The nanobody in this example covers a largely helical patch on an acylphosphatase from Nevskiaceae. One helix supplies most of the surface, with an arginine from another helix and a short stretch of strand at its margins.

Target sequence: MSKSYRFVVTGRVQGVFFRRATQQRALQAGLDGWVRNRTDGAVEGRVCAADAAALDAFRTWLLRGPDRAQVQALQWEDCEDHLEPGFEVRG

Starting nanobody: QVQLVESGGGLVQPGGSLRLSCAASGFTFRDSLMTWVRQAPGKGPEWIAVIWREMSDIRTDSTKGRFTISRDNAKNTLYLQMTSLKPEDTALYYCAKLDAASEGIEYRGPGTQVTVSS

Modelled complex:
């Protein structure tokens, strides 16, 4: 059974390759969803998979982000979104 | 050699508090992903919380607001502050160092038993 989550990362998370690194990690783990920059400086997205361990590892990666990122907070919440296969970067 | 040694467990009445400690050695503690995991009889392992540098992420909803993960990098020590303890919190609690590449458990300690009973 697949589970979907919404996430929001705050801190120094834009302009540091965050969205592309997130896409790379998600595709490597077989996760579906998307990620985008928000106008308030946050990075947000959605993620879905049937593999709970893969979702947990992805959640843990979001705490660090890519090397240049400085994550200050992570919001992670259940959601009911229907996600297309694959993981995309949105604007 | 990486070593993780937990302490601070014991028998406590419902509503009580405990602080668990995890003494770490053999790696650069301040730049590590650390976690507390509990293992209750007949249940799978349950990730309580993860900490990266100064940022924590509580993973188990039933412990939100009651358990706090923290670290003291000067003492190479990870902490779990537990309050408002309930019988269902009875478990073996162990700390673990996560692998930065896989985010899976790389090393774990032997654990410290917490028993909540009247």

Residues are numbered sequentially along each chain, not by an antibody scheme, and belong to the nanobody unless labelled as the target's. All structures and outcomes are computed rather than measured, with each effect judged by comparing predicted interfaces. Each candidate is built from and compared with the template, the best design so far, which at first is the starting nanobody.

## Candidate 1

Two CDR2 residues change, Trp52 to Glu and Arg59 to Thr. Trp52 rests against target Leu63 and Arg64, while Arg59 hydrogen-bonds to target Thr60 and lies alongside the target's own Arg59, despite their like charges. The calculation strongly disfavors the pair and gives no reliable placement. Loss of the broad indole surface may contribute, but the two effects cannot be separated.

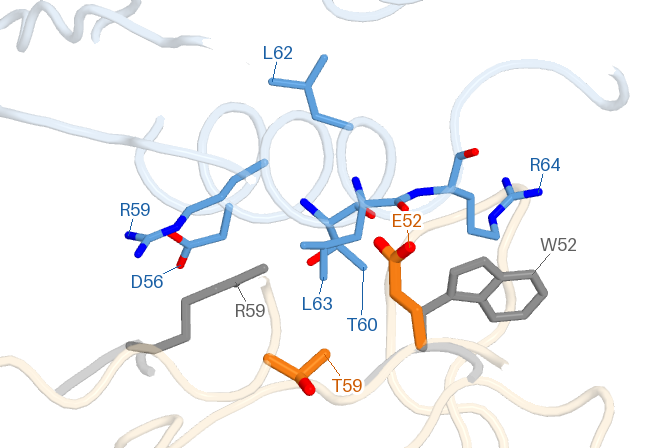
Trp52 to Glu and Arg59 to Thr are overlaid on the template pose near target Arg59, Thr60, Leu63 and Arg64, with old side chains gray, new ones orange and target residues blue. These views use one predicted model apiece and draw its polar contacts as dashes; the text counts only contacts that most of the models share.

## Candidate 2

Leu33 to Phe enlarges a CDR1 residue touching target Thr60, and Trp52 to Gly removes the ring beside target Leu63 and Arg64. This candidate comes out far behind in the prediction, with its docking uncertain. Glycine may leave a gap, or phenylalanine may crowd the helix.

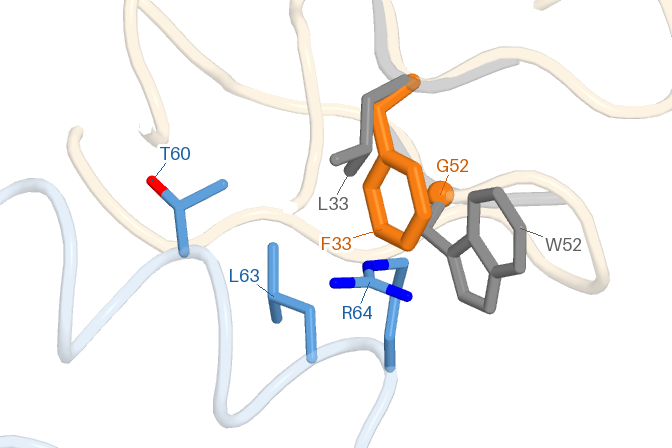
Leu33 to Phe and Trp52 to Gly are overlaid on the template pose near target Thr60, Leu63 and Arg64.

## Candidate 3

Trp52 to Leu accompanies Asp57 to Thr. Both original residues touch target Leu63, and Asp57, also in CDR2, forms a salt bridge with target Arg59. The combination is expected to hurt greatly. No dependable complex emerges, but leucine offers less surface than tryptophan, and threonine cannot supply the charge.

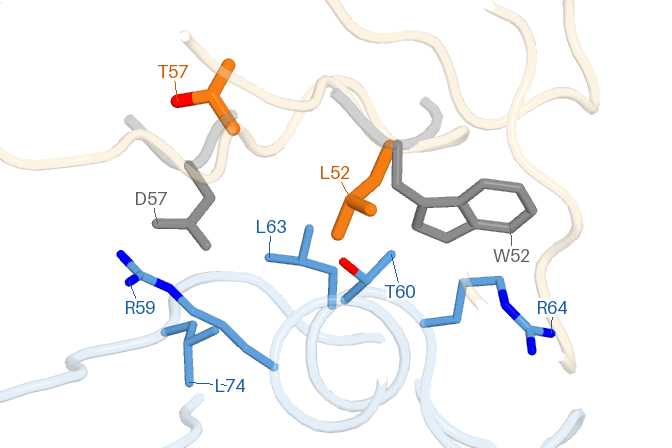
Trp52 to Leu and Asp57 to Thr are overlaid on the template pose near target Arg59, Leu63 and Arg64.

## Candidate 4

Asp57 to Phe replaces the partner of target Arg59, and Ala101 to Thr alters a CDR3 residue whose backbone hydrogen-bonds to target Arg25. The result is a much poorer predicted binder with no settled orientation. The lost salt bridge is the likelier cause, since a backbone bond can survive a change of side chain.

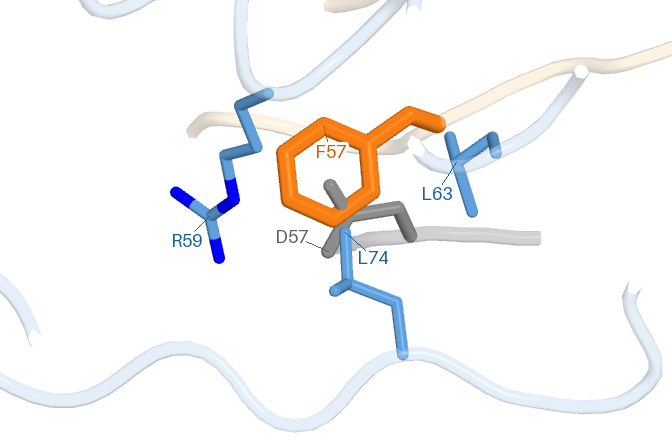
Asp57 to Phe is shown with target Arg59, Leu63 and Leu74.

## Candidate 5

Arg59 to Tyr changes the residue bonded to target Thr60, while Leu98 to Phe enlarges a CDR3 residue that only grazes that threonine. The pair falls far behind in the prediction and cannot be placed reliably. Two rigid rings may be hard to fit around the same part of the helix.

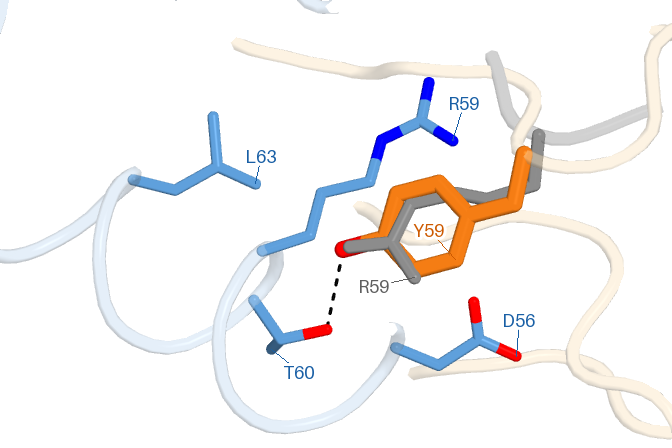
Arg59 to Tyr is shown with target Asp56, Arg59, Thr60 and Leu63.

## Candidate 6

Arg59 to Lys, made alone, keeps a positive charge next to target Arg59 and Thr60. It is heavily disfavored by the calculation, and the binding geometry becomes uncertain. This suggests that the flat, hydrogen-bonding guanidinium group matters more than the charge. Such groups can stack against one another despite their repulsion.

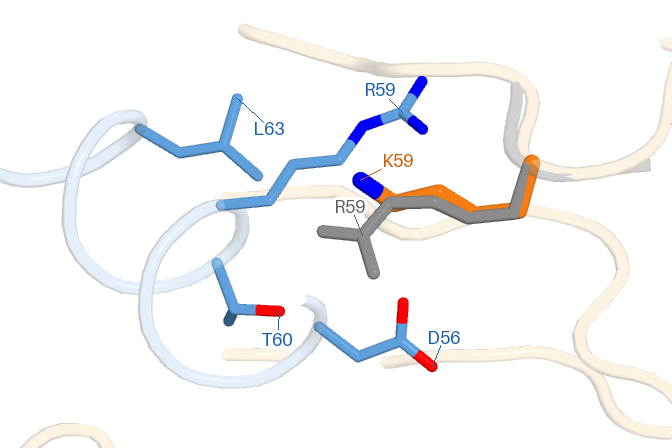
Arg59 to Lys is overlaid on the template pose near target Arg59 and Thr60.

## Candidate 7

Trp52 to Glu, beside target Leu63 and Arg64, is now paired with Glu103 to Leu. In CDR3, Glu103 makes salt bridges with target Arg25 and Arg64 and touches target Ala57, Thr60 and Trp61. Together the mutations are expected to hurt badly, and no trustworthy structure results. Every candidate lacking Trp52 fares this way, which points to the ring without isolating it.

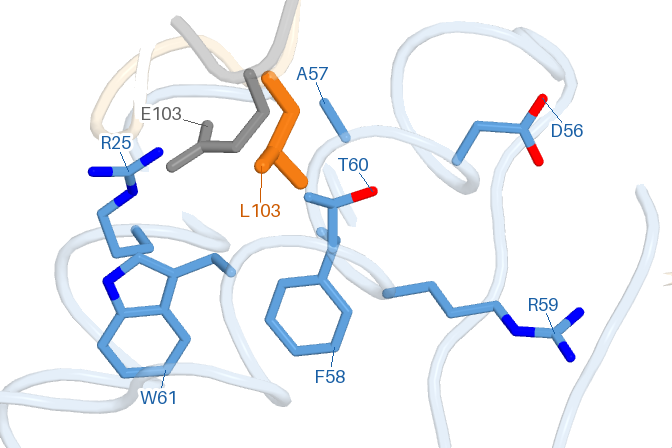
Glu103 to Leu is overlaid on the template pose near target Arg25, Ala57, Thr60 and Trp61.

## Candidate 8

Arg59 to Tyr and Glu103 to Ile replace the hydrogen-bond partner of target Thr60 and the salt-bridge partner of target Arg25 and Arg64. The candidate comes out behind in the prediction, though less severely than the earlier ones. Its placement is unresolved, and candidate 6 makes the missing arginine a reasonable suspect.

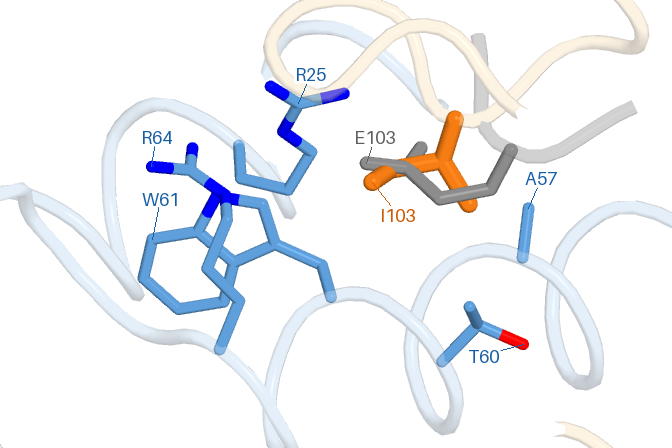
Glu103 to Ile is shown with target Arg25, Thr60, Trp61 and Arg64.

## Candidate 9

Glu103 to Leu is made alone, removing the carboxylate between target Arg25 and Arg64. The calculation favors it, and this candidate becomes the template. Leucine gives up both salt bridges but nestles against target Arg25, Ala57, Thr60 and Trp61. This partly nonpolar site probably suits a hydrocarbon better than a charge that must shed water to enter. The result also implicates Trp52 to Glu in the setback of candidate 7.

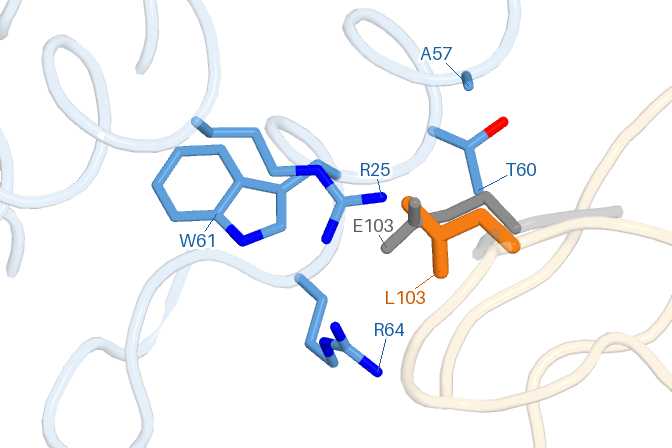
Glu103 to Leu is shown with target Arg25, Ala57, Thr60, Trp61 and Arg64.

## Candidate 10

Leu33 to Val shortens a side chain touching target Thr60, and Leu103 to Ser changes the one just seated by target Trp61. This is a far poorer predicted binder than the new template, with no well-defined complex. Both mutations reduce nonpolar surface, which may leave the helix too loosely covered.

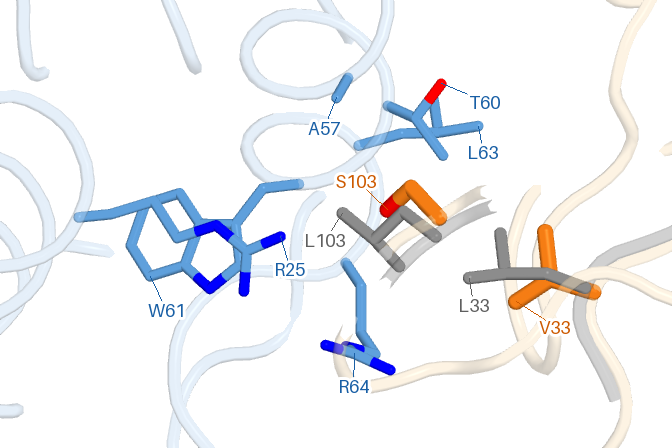
Leu33 to Val and Leu103 to Ser are overlaid on the template pose near target Arg25, Thr60 and Trp61.

## Candidate 11

Leu103 to Pro puts a cyclic residue where leucine meets target Arg25, Ala57, Thr60 and Trp61. The mutation is expected to hurt. Proline reaches only target Thr60 and Trp61, and the backbone of Ala100 loses its hydrogen bond to target Arg64. A shorter reach and a constrained loop are both plausible causes.

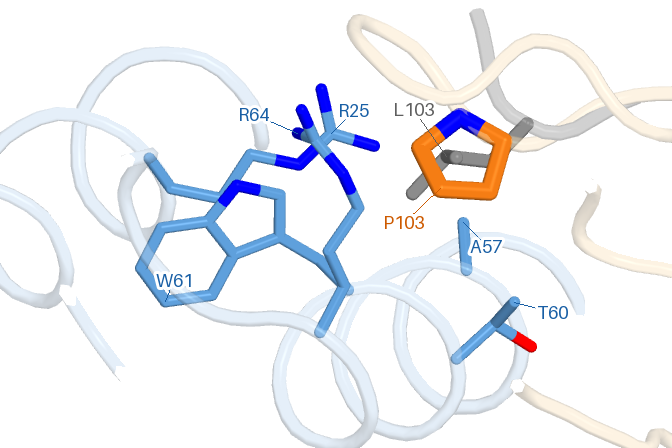
Leu103 to Pro is shown with target Arg25, Ala57, Thr60, Trp61 and Arg64.

## Candidate 12

Met55 to Ile is combined with Ala101 to Thr. Met55 extends from CDR2 across target Leu63 to Val71, Gln72 and Ala73 of the target strand, and the Ala101 backbone bonds to target Arg25. The pair comes out ahead in the prediction, and both mutations enter the template.

Ile55 touches only target Leu63 and Gln72, Thr101 keeps the backbone bond, and Leu103 loses touch with target Ala57. These contacts do not explain the gain. Beta-branched side chains might steady the loops, but neither mutation can be credited separately.

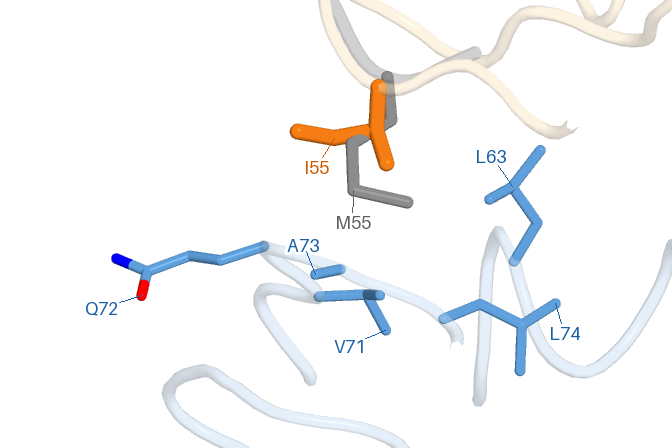
Met55 to Ile is shown with target Leu63, Val71, Gln72 and Ala73.

## Candidate 13

Asp57 to Tyr replaces the acid that pairs with target Arg59 and touches target Leu63. The calculation disfavors it by a wide margin. Tyrosine lies against target Arg59, Thr60 and Leu63 and hydrogen-bonds to target Thr60 and the backbone of target Asp56. Elsewhere, Ala100 gains packing with target Arg64, and Leu103 regains target Ala57.

However, target Arg59 loses its salt bridge, its bond to the Ile58 backbone and its contact with nanobody Arg59. That network appears to be worth more than the added contacts.

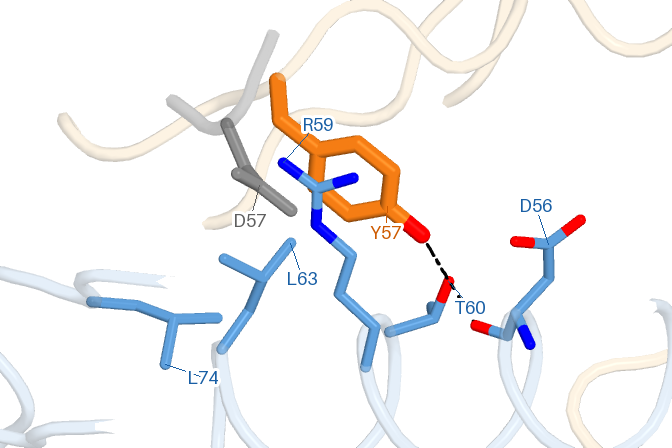
Asp57 to Tyr is shown with target Asp56, Arg59, Thr60 and Leu63.

## Candidate 14

Ile55 to Ser changes the residue against target Leu63 and Gln72, while Asp57 to Arg reverses the charge facing target Arg59. Predicted binding is much poorer, and no convincing arrangement is found. A further arginine beside two others, with the compensating acid gone, is probably repulsive, although serine may also cost packing.

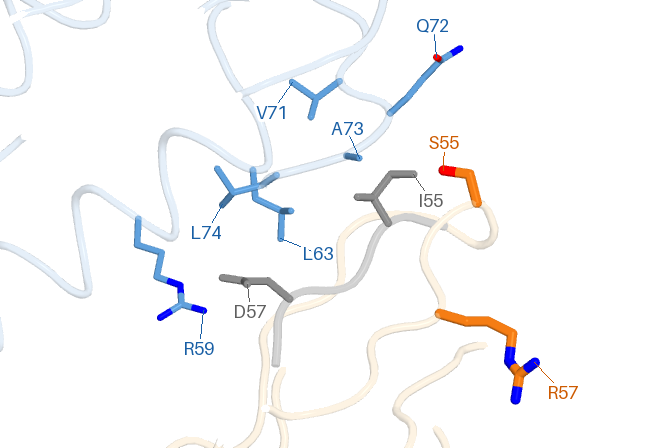
Ile55 to Ser and Asp57 to Arg are overlaid on the template pose near target Arg59, Leu63 and Gln72.

## Candidate 15

Asp57 to Trp exchanges the salt-bridge partner of target Arg59 for a large neutral ring. It lands far behind the template in the prediction. Tryptophan meets target Asp56, Arg59 and Thr60, but the nanobody shifts, and its Arg59 parts from target Arg59 and Thr60. As with tyrosine, bulk without charge seems to disrupt the arginine pairing.

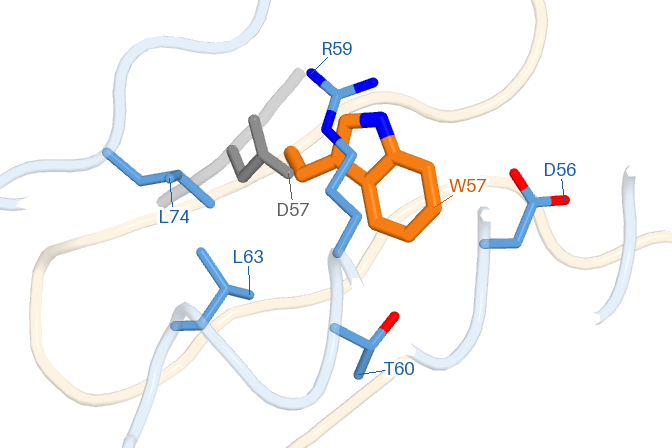
Asp57 to Trp is shown with target Asp56, Arg59, Thr60 and Leu63.

## Candidate 16

Ile55 to Val trims the side chain touching target Leu63 and Gln72, and Ile58 to Thr alters a residue whose backbone bonds to target Arg59. The combination is expected to help, and both mutations are carried forward. Val55 and Thr58 keep the same partners, so the contacts offer no explanation, and either mutation could be responsible.

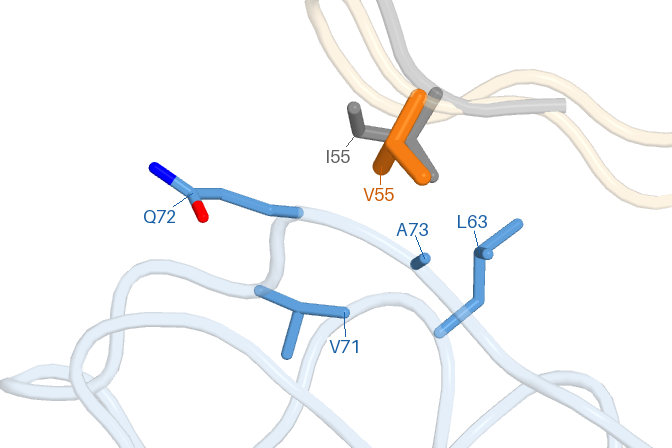
Ile55 to Val is shown with target Leu63, Val71, Gln72 and Ala73.

## Candidate 17

Arg59 to Ser shortens the side chain that flanks target Arg59 and bonds to target Thr60. The calculation strongly disfavors it and leaves the docking in doubt. Any relief of charge repulsion is apparently outweighed by losing the guanidinium contacts, in keeping with the lysine result.

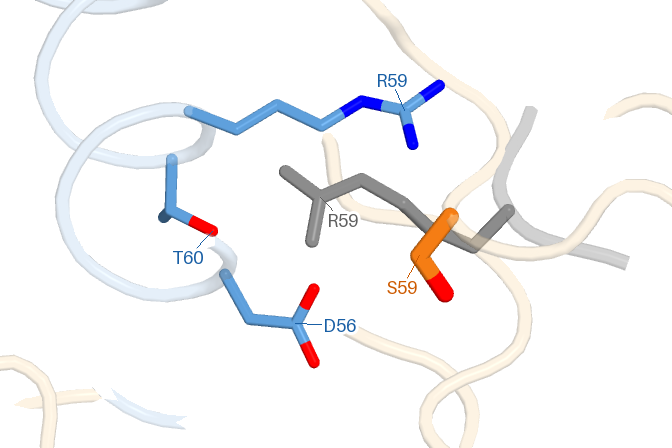
Arg59 to Ser is shown with target Asp56, Arg59 and Thr60.

## The resulting design

Candidate 16 is the best of the series, a far better predicted binder than the start, with a confidently modelled interface. Its net mutations are Met55 to Val, Ile58 to Thr, Ala101 to Thr and Glu103 to Leu.

Final nanobody: QVQLVESGGGLVQPGGSLRLSCAASGFTFRDSLMTWVRQAPGKGPEWIAVIWREVSDTRTDSTKGRFTISRDNAKNTLYLQMTSLKPEDTALYYCAKLDATSLGIEYRGPGTQVTVSS

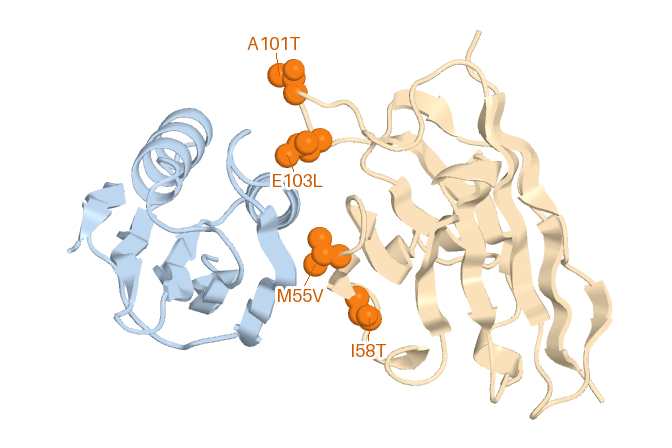
The final complex shows the target in pale blue and the nanobody in pale orange, with side chains that differ from the start as orange spheres.

Against this target, the predictions favor nonpolar cover along the main helix. Trp52 lies over target Leu63 and Arg64, supported by Val50 at target Leu63 and Leu33 at target Thr60 and Arg64. At position 103, beside target Trp61, leucine is preferred to glutamate or proline, despite the nearby arginines. A compact valine suffices at 55, and positions 58, 100 and 101 hydrogen-bond through their backbones, with threonine accommodated at 58 and 101.

The predictions also favor a specific polar arrangement around target Arg59: Asp57 supplies the negative charge, while nanobody Arg59 lies alongside and bonds to target Thor60. They argue against aromatic or positive residues at 57, against giving up Trp52, and against replacing nanobody Arg59, even with lysine.